User: This 92-residue minibinder covers a strand, a neighbouring helix and nearby loops on the aspartate carbamoyltransferase regulatory chain from Candidatus Woesearchaeota.

Target: MIERTLNVSAIKDGTVLDHLPSNKVLLILKLLTLQEDKFITLGINLPSKKNKKKGILKLADRALSTSELNKIAVLAPETTVNTITNYKVTNKKKIMLKKIESNTIKCSNPNCITNKERTLTKFEIIEKEPLRILCHFCEREMQKEEIQFL

Starting binder: DSNYYWLILRGPEYKFFERLIDVVLENMKDEEKIDALSSLIIFVIKIISASGGSSEESAEKMKAKAKELGIPKDVIQKLLKEYEEFLKEINQ

Structure prediction before any mutation:
Amino acid sequence: MIERTLNVSAIKDGTVLDHLPSNKVLLILKLLTLQEDKFITLGINLPSKKNKKKGILKLADRALSTSELNKIAVLAPETTVNTITNYKVTNKKKIMLKKIESNTIKCSNPNCITNKERTLTKFEIIEKEPLRILCHFCEREMQKEEIQFL
Amino acid sequence: DSNYYWLILRGPEYKFFERLIDVVLENMKDEEKIDALSSLIIFVIKIISASGGSSEESAEKMKAKAKELGIPKDVIQKLLKEYEEFLKEINQ
């Protein structure tokens, strides 16, 4: 059954996130700072070339910050970021995790100072694929599956 | 099985959706739980978008779907509470 596919409008200006994991579209939307006076178009369980389901987010009049892009890159490293200007794609790039900003991810070690005091978390990226990160304070390594956003 | 959706979220629906996401994040321990709760949210959006039925009828559909997805009873009650608040908001 096809739901609402015929009413999808192109955006004039903004950002389109493509090739999202279908089960993470809603989580990715939560990571974004959204304006109440704008609507958001999302696609869920869309067909893909490799028979994988994908998601799409269309964000009218939005450019994503570096902080937002880094968070999305952790959850959805295969994301394509499209910049739309006057109904045209003017820039298209695969998302790149550049760094993990302070106080973005909780350290999984309950004894870490960042979990016992008001110390902001800090992580270094050891490896991008598979994602492995290192806590600056307790030096515990974390894999993608252990990551919790603050 | 081409069960795909395009959705447009505005004002009240977005706020309701945001509250549902918060319930999902509170229960975010397993990937299976995330998939089940995400499926429920998509189902709820579908009900809201398609229905001219009563609020009581749509709440029962939501509850039944949540049980089918294996969502814990206490989480279902939280989701139903958010849905009732949403219905009050759109009737104002």

How do they fit together?

Advisor: The binder's strand pairs with the target's from Ile40 to Ile44, while two binder helices cover the area around target Leu26, Leu27 and Lys30. All structures and binding effects here are computed, not measured. Each step is compared with the working design, the best so far.

User: Binder Asp22 forms a salt bridge with target Lys30, and Leu25 touches target Leu27. Do D22P and L25A favour complex formation?

Advisor: They are predicted to disfavour it. No reliable pose emerges, but proline probably disrupts the first helix, besides removing the charge.

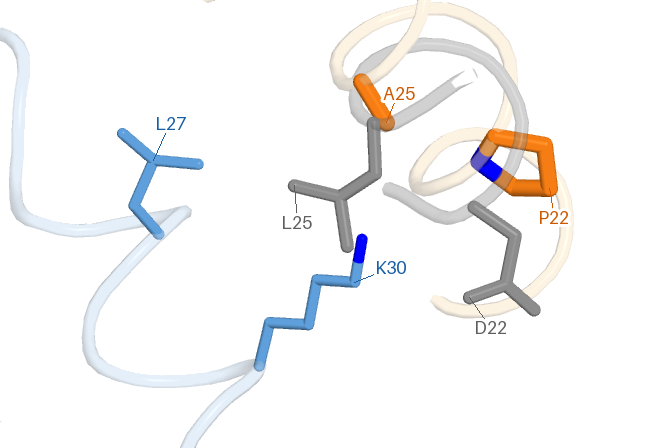
L25A and D22P near target Leu27 and Lys30, with old side chains gray, new ones orange and target residues blue. In every panel, a dashed line is a polar contact in that particular model; only those that persist from model to model count as bonds in the text.

User: Binder Tyr4 touches target Asn45 and Leu46, and Ile21 meets target Lys30. Binder Glu31 grazes target Asn23, to which binder Asp35 hydrogen-bonds. Would Y4F, I21V, E31K and D35N hurt binding?

Advisor: Yes, they're predicted to hurt. The binder's placement is too uncertain to show why.

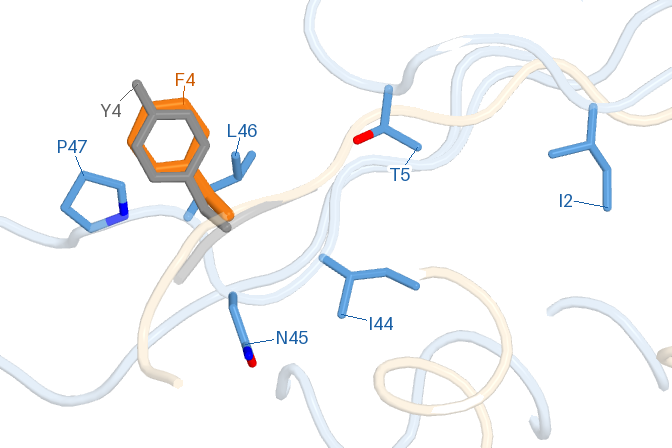
Y4F near target Asn45 and Leu46.

User: Binder Leu7 and Leu9 pair with the target strand and touch its Leu42; binder Phe17 has no steady partner. What do L7F, L9W, F17V and E31Q do to affinity?

Advisor: They reduce predicted affinity. There is no dependable pose, though bulky rings might crowd the paired strands.

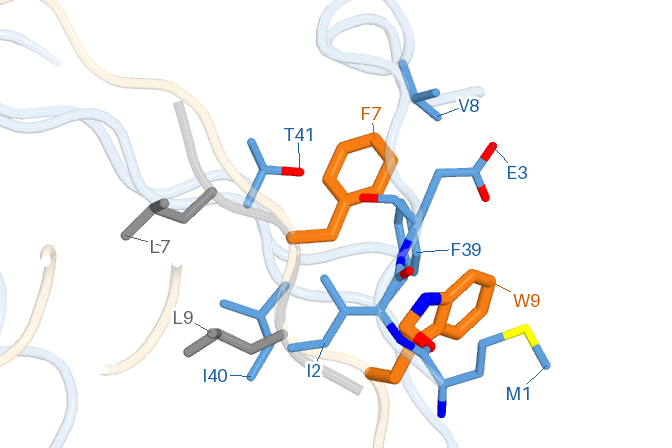
L7F and L9W near target Phe39, Ile40 and Thr41.

User: Binder Trp6 spreads over target Val8, Thr41, Leu46 and others. How would binding shift with W6E and L7V?

Advisor: Predicted binding hardly shifts, so neither is kept. Binder Glu6 touches only target Thr5, while Val7 retains target Leu42. The large ring seems dispensable.

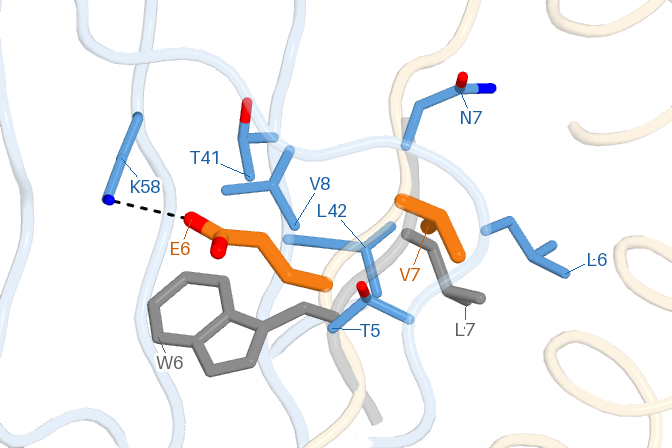
W6E and L7V near target Thr5, Val8 and Leu42.

User: Binder Ser2 grazes target Lys53, Tyr5 pairs with target Ile44, Ile8 touches target Phe39, and Lys15 bridges to target Glu36. Do S2Y, Y5P, I8V and K15E favour the complex?

Advisor: It is disfavoured in the prediction, with no trustworthy pose. Proline lacks the backbone NH used in strand pairing, and glutamate may repel target Glu36.

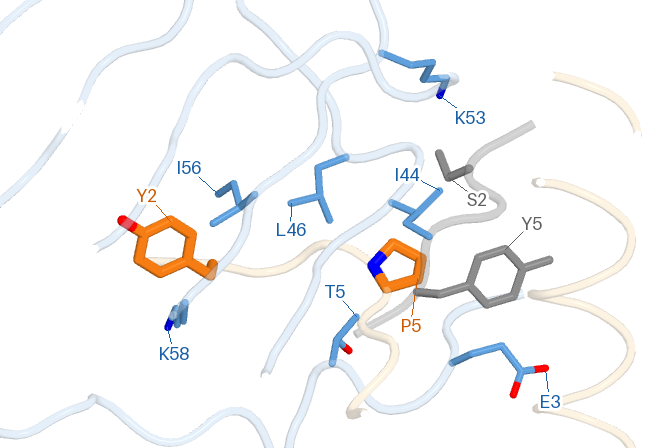
Y5P and S2Y, laid onto the earlier design's pose, near target Ile44 and Lys53.

User: In the binder's first helix, Tyr14 touches target Leu34 and Ile40, and Glu18 skims target Lys30. Would Y14L and E18M hurt?

Advisor: No, they're expected to help, and both enter the working design. Leu14 keeps target Ile40, while Met18 lies against target Leu29, Lys30 and Leu34. That largely greasy patch probably suits methionine better than glutamate.

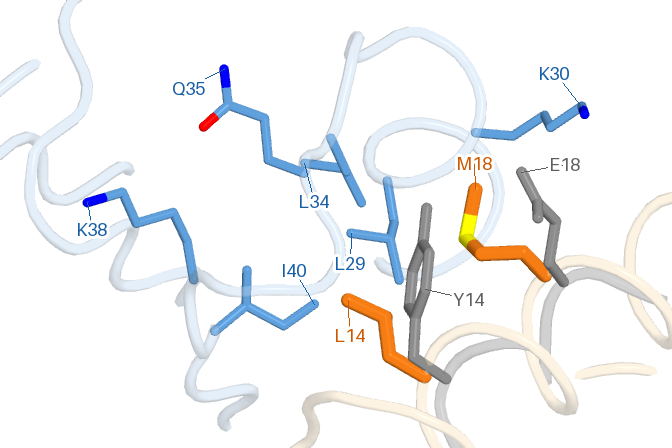
Y14L and E18M near target Leu29, Leu34 and Ile40.

User: Binder loop residue Arg10 rests on target Phe39. What does R10K do to affinity?

Advisor: It raises predicted affinity and is kept. Lys10 touches target Asp37 and Phe39, and binder Phe17 now reaches target Leu26, Leu29 and Leu42. The slimmer side chain may let the binder settle better.

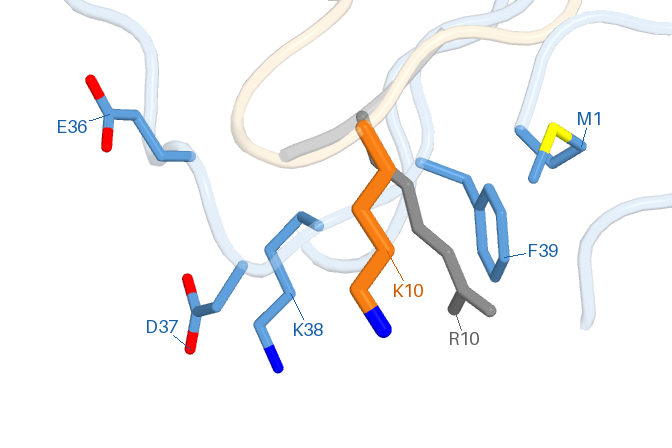
R10K near target Asp37 and Phe39.

User: Binder Met18 covers that greasy patch, and Ser49 hydrogen-bonds to the backbone of target Ile2. How would M18E and S49R shift binding?

Advisor: It is expected to weaken. Glu18 retains only target Leu34, and Arg49 finds no steady partner. Either loss could matter.

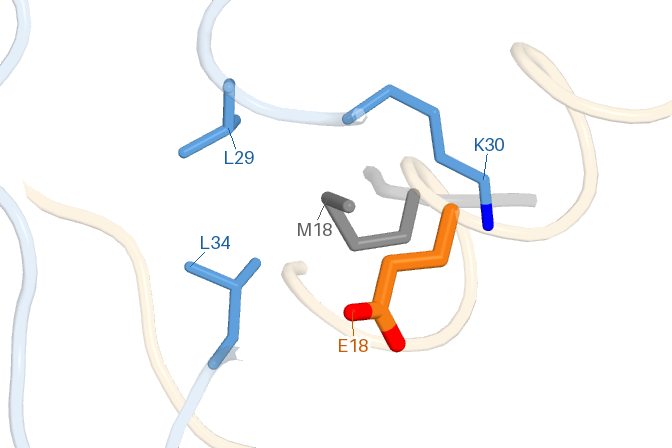
M18E near target Leu29, Lys30 and Leu34.

User: Binder Trp6 still spans the target strand, Lys15 touches target Glu36, Phe17 meets the target leucines, and Asn27 lacks steady contact. Do W6I, K15R, F17L and N27D favour the complex?

Advisor: Yes, by prediction, and all carry forward. Ile6 touches target Leu6 and Val8, and Arg15 forms a salt bridge with target Glu36. Leu17 only brushes the leucines, and Asp27 stays free. The bridge may help, but no change is isolated.

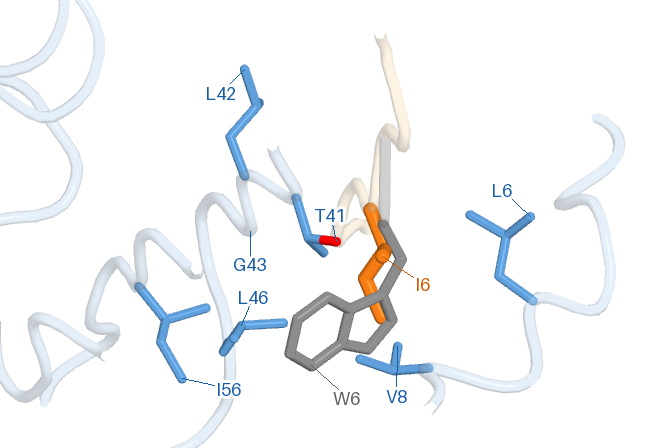
W6I near target Leu6 and Val8.

User: Binder Ile21 sits against target Leu26 and Lys30. Would I21L hurt?

Advisor: Yes, it's predicted to hurt. Leu21 keeps target Leu26 but loses Lys30, suggesting that isoleucine's branching fits better between these helices.

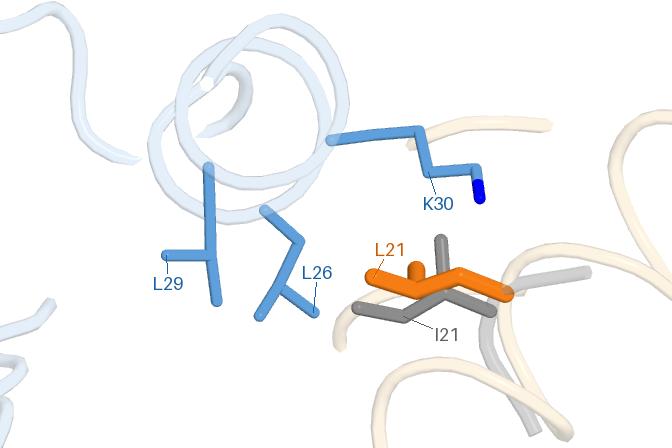
I21L near target Leu26 and Lys30.

User: Binder Met18 touches target Leu29, Lys30 and Leu34, while binder loop residue Ala50 has no steady partner. What do M18S and A50E do to affinity?

Advisor: They reduce computed affinity. Ser18 hydrogen-bonds to target Lys30, and Glu50 stays unengaged. That bond apparently cannot replace methionine's nonpolar packing.

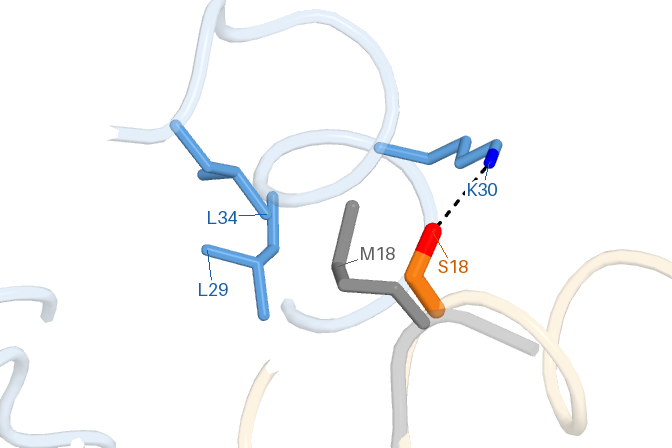
M18S near target Leu29, Lys30 and Leu34.

User: Binder Leu7 and Leu9 make backbone hydrogen bonds with target Leu42 and Ile40. How would L7Y and L9Q shift binding?

Advisor: It is predicted to weaken greatly. Both new residues meet target Phe39 as the pose moves, and binder Tyr4 and Ile6 now pair with target Ile44 and Leu42. The original leucines may keep the strands in register.

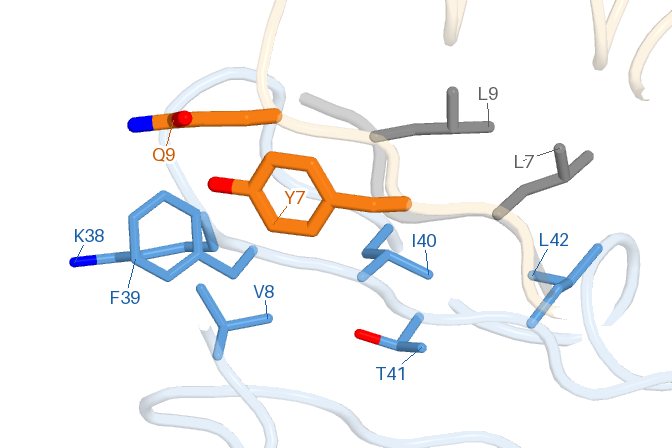
L7Y and L9Q near target Phe39, Ile40 and Leu42.

User: Binder Tyr4 lies on target Asn45 and Leu46, and Leu7 on target Leu42. Do Y4H and L7E favour the complex?

Advisor: They disfavour it in the model. The strand slips again, with His4 pairing with target Ile44 and Glu7 hardly making contact. A charge probably sits poorly against target Leu42.

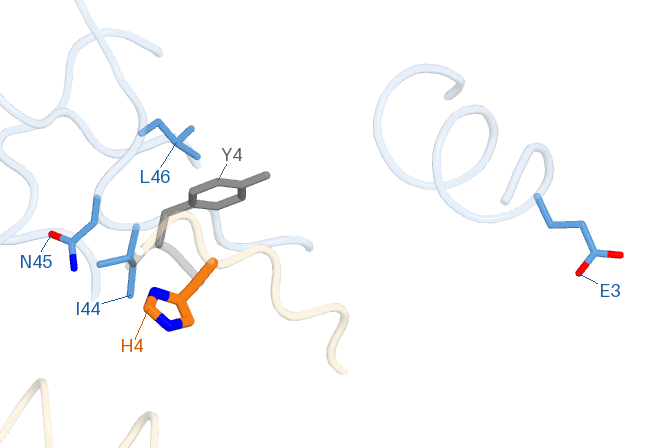
Y4H near target Ile44, Asn45 and Leu46.

User: Binder Asn3 grazes target Asn45, and Leu25 touches target Leu27. Would N3P and L25A hurt?

Advisor: No, they're predicted to help, and both are kept. Pro3 hydrogen-bonds through its backbone to target Asn45, Ala25 meets target Lys30, and binder Met28 reaches target Leu26 and Leu27. Proline may steady the loop, or alanine may let the helix approach. This points to D22P as the first step's likelier problem.

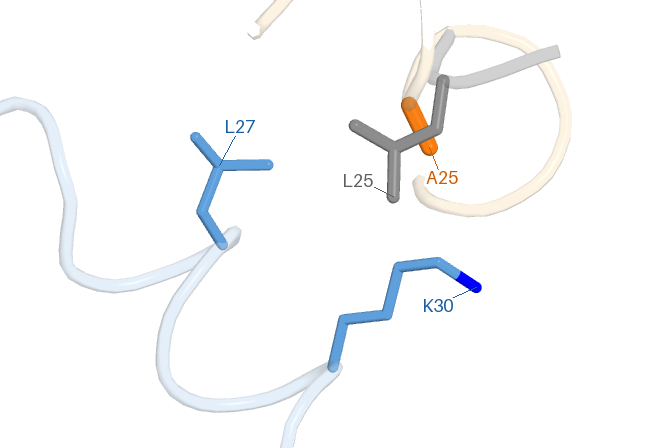
L25A near target Leu27 and Lys30.

User: Binder Leu14 touches target Leu34 and Ile40, Leu17 meets target Leu29, Asp35 hydrogen-bonds to target Asn23, and Ser38 skims target Asn23 and Leu26. What do L14V, L17M, D35K and S38V do to affinity?

Advisor: Predicted affinity falls sharply. Val14 keeps the same partners, Met17 adds target Leu26 and Leu42, and Val38 reaches target Ile44. However, the pose moves and Lys35 loses the hydrogen bond, which may outweigh the added packing.

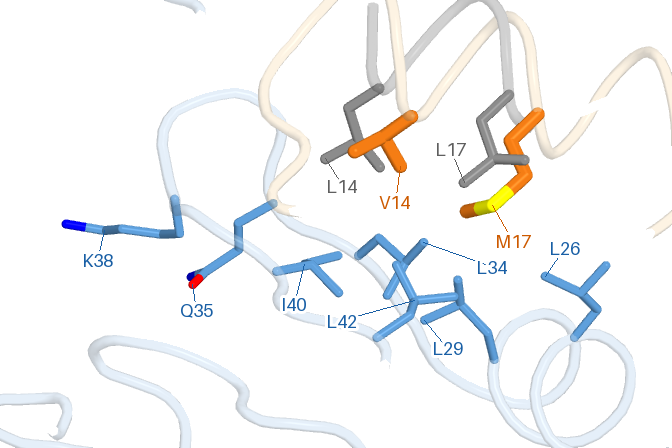
L14V and L17M near target Leu29, Leu34 and Ile40.

User: Binder Ile8 touches target Phe39 and Thr41, while binder Phe43 has no steady partner. How would I8S and F43Y shift binding?

Advisor: Little shift is predicted, so neither is kept. Ser8 still touches target Phe39 and hydrogen-bonds to target Thr41, plausibly an even trade. Tyr43 remains unengaged.

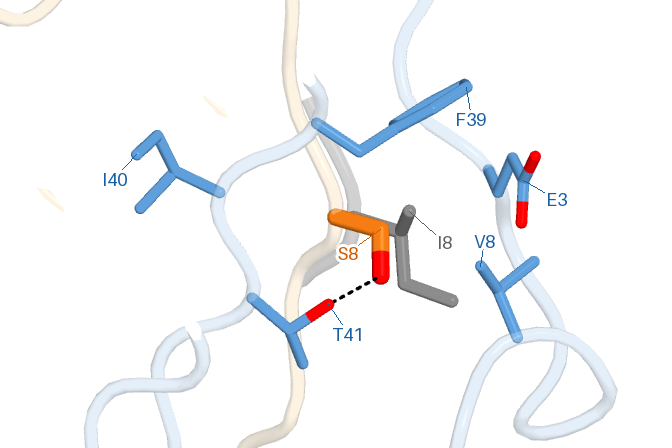
I8S near target Phe39 and Thr41.

User: Binder Tyr4 touches target Asn45 and Leu46, Tyr5 pairs with target Ile44, Leu14 covers target Leu34 and Ile40, and Ala25 meets target Lys30. Do Y4E, Y5F, L14Q and A25G favour the complex?

Advisor: They're predicted to disfavour it strongly. Phe5 preserves the pairing, but Glu4 loses target Asn45, Gln14 trades target Leu34 for a hydrogen bond to target Gln35's backbone, and Gly25 scarcely reaches target Lys30. Lost nonpolar packing and a floppier helix are plausible causes.

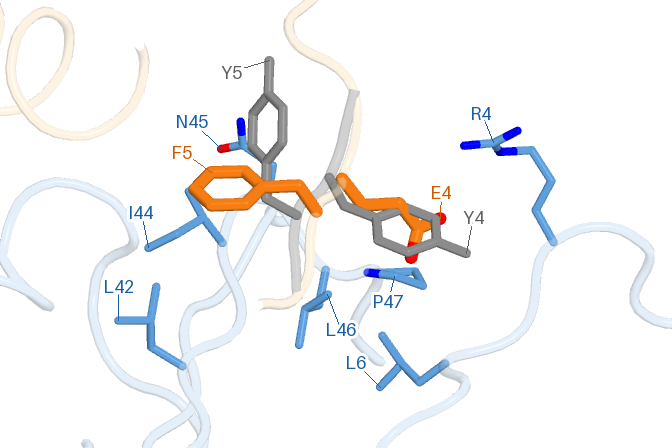
Y4E and Y5F near target Ile44, Asn45 and Leu46.

User: With binder Tyr4 on target Asn45 and Leu46, and Leu7 on target Leu42, would Y4A and L7V hurt?

Advisor: No real effect is predicted, and the working design stands. Ala4 retains target Leu46, and Val7 keeps both pairing and packing with target Leu42, so smaller nonpolar residues seem sufficient.

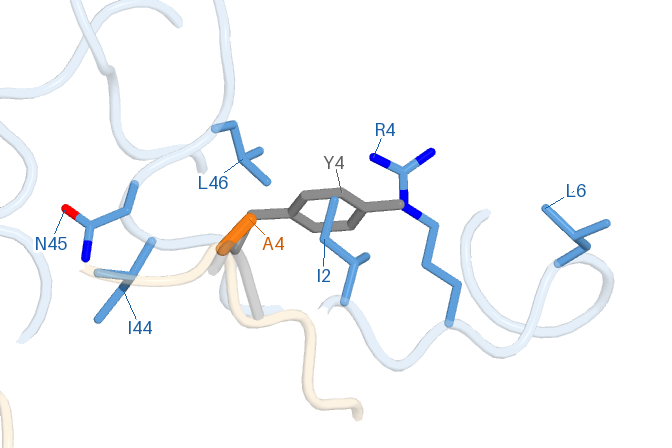
Y4A near target Asn45 and Leu46.

User: Which design is best overall?

Advisor: The one carrying N3P, W6I, R10K, Y14L, K15R, F17L, E18M, L25A and N27D. It is predicted to bind far better than the start, with a confidently modelled interface.

Final binder: DSPYYILILKGPELRFLMRLIDVVAEDMKDEEKIDALSSLIIFVIKIISASGGSSEESAEKMKAKAKELGIPKDVIQKLLKEYEEFLKEINQ

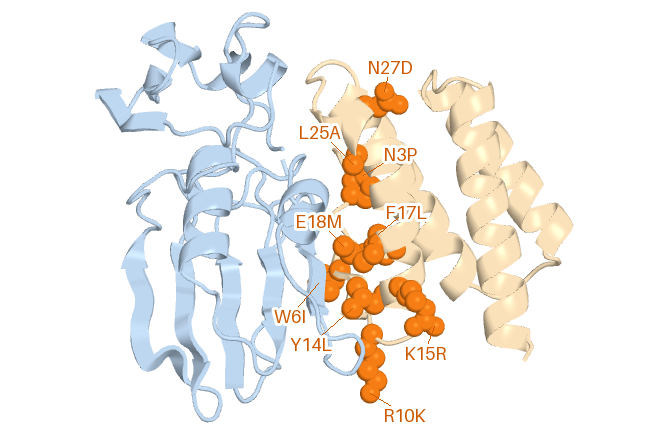
The final complex, with the target pale blue, the binder pale orange and side chains that differ from the start as orange spheres.

User: What does this target want from a binder?

Advisor: The predictions favour a strand whose positions 5, 7 and 9 pair with target Ile44, Leu42 and Ile40, with leucine or valine at 7 and leucine at 9. Binder positions 4, 6 and 8 can accept smaller side chains.

On the first helix, they favour nonpolar Leu14, Met18 and Ile21 over target Leu26, Leu29, Leu34 and Ile40. Around that core, binder Arg15, Asp22 and Asp35 supply polar partners for target Glu36, Lys30 and Asn23.

They argue against proline within the strand or first helix, aromatic or charged residues at 7, polar residues at 14 or 18, and charge reversals at 15 or 35. Most of these lessons are inferred from grouped changes; only the preferences for binder Lys10 over arginine and Ile21 over leucine rest on single ones.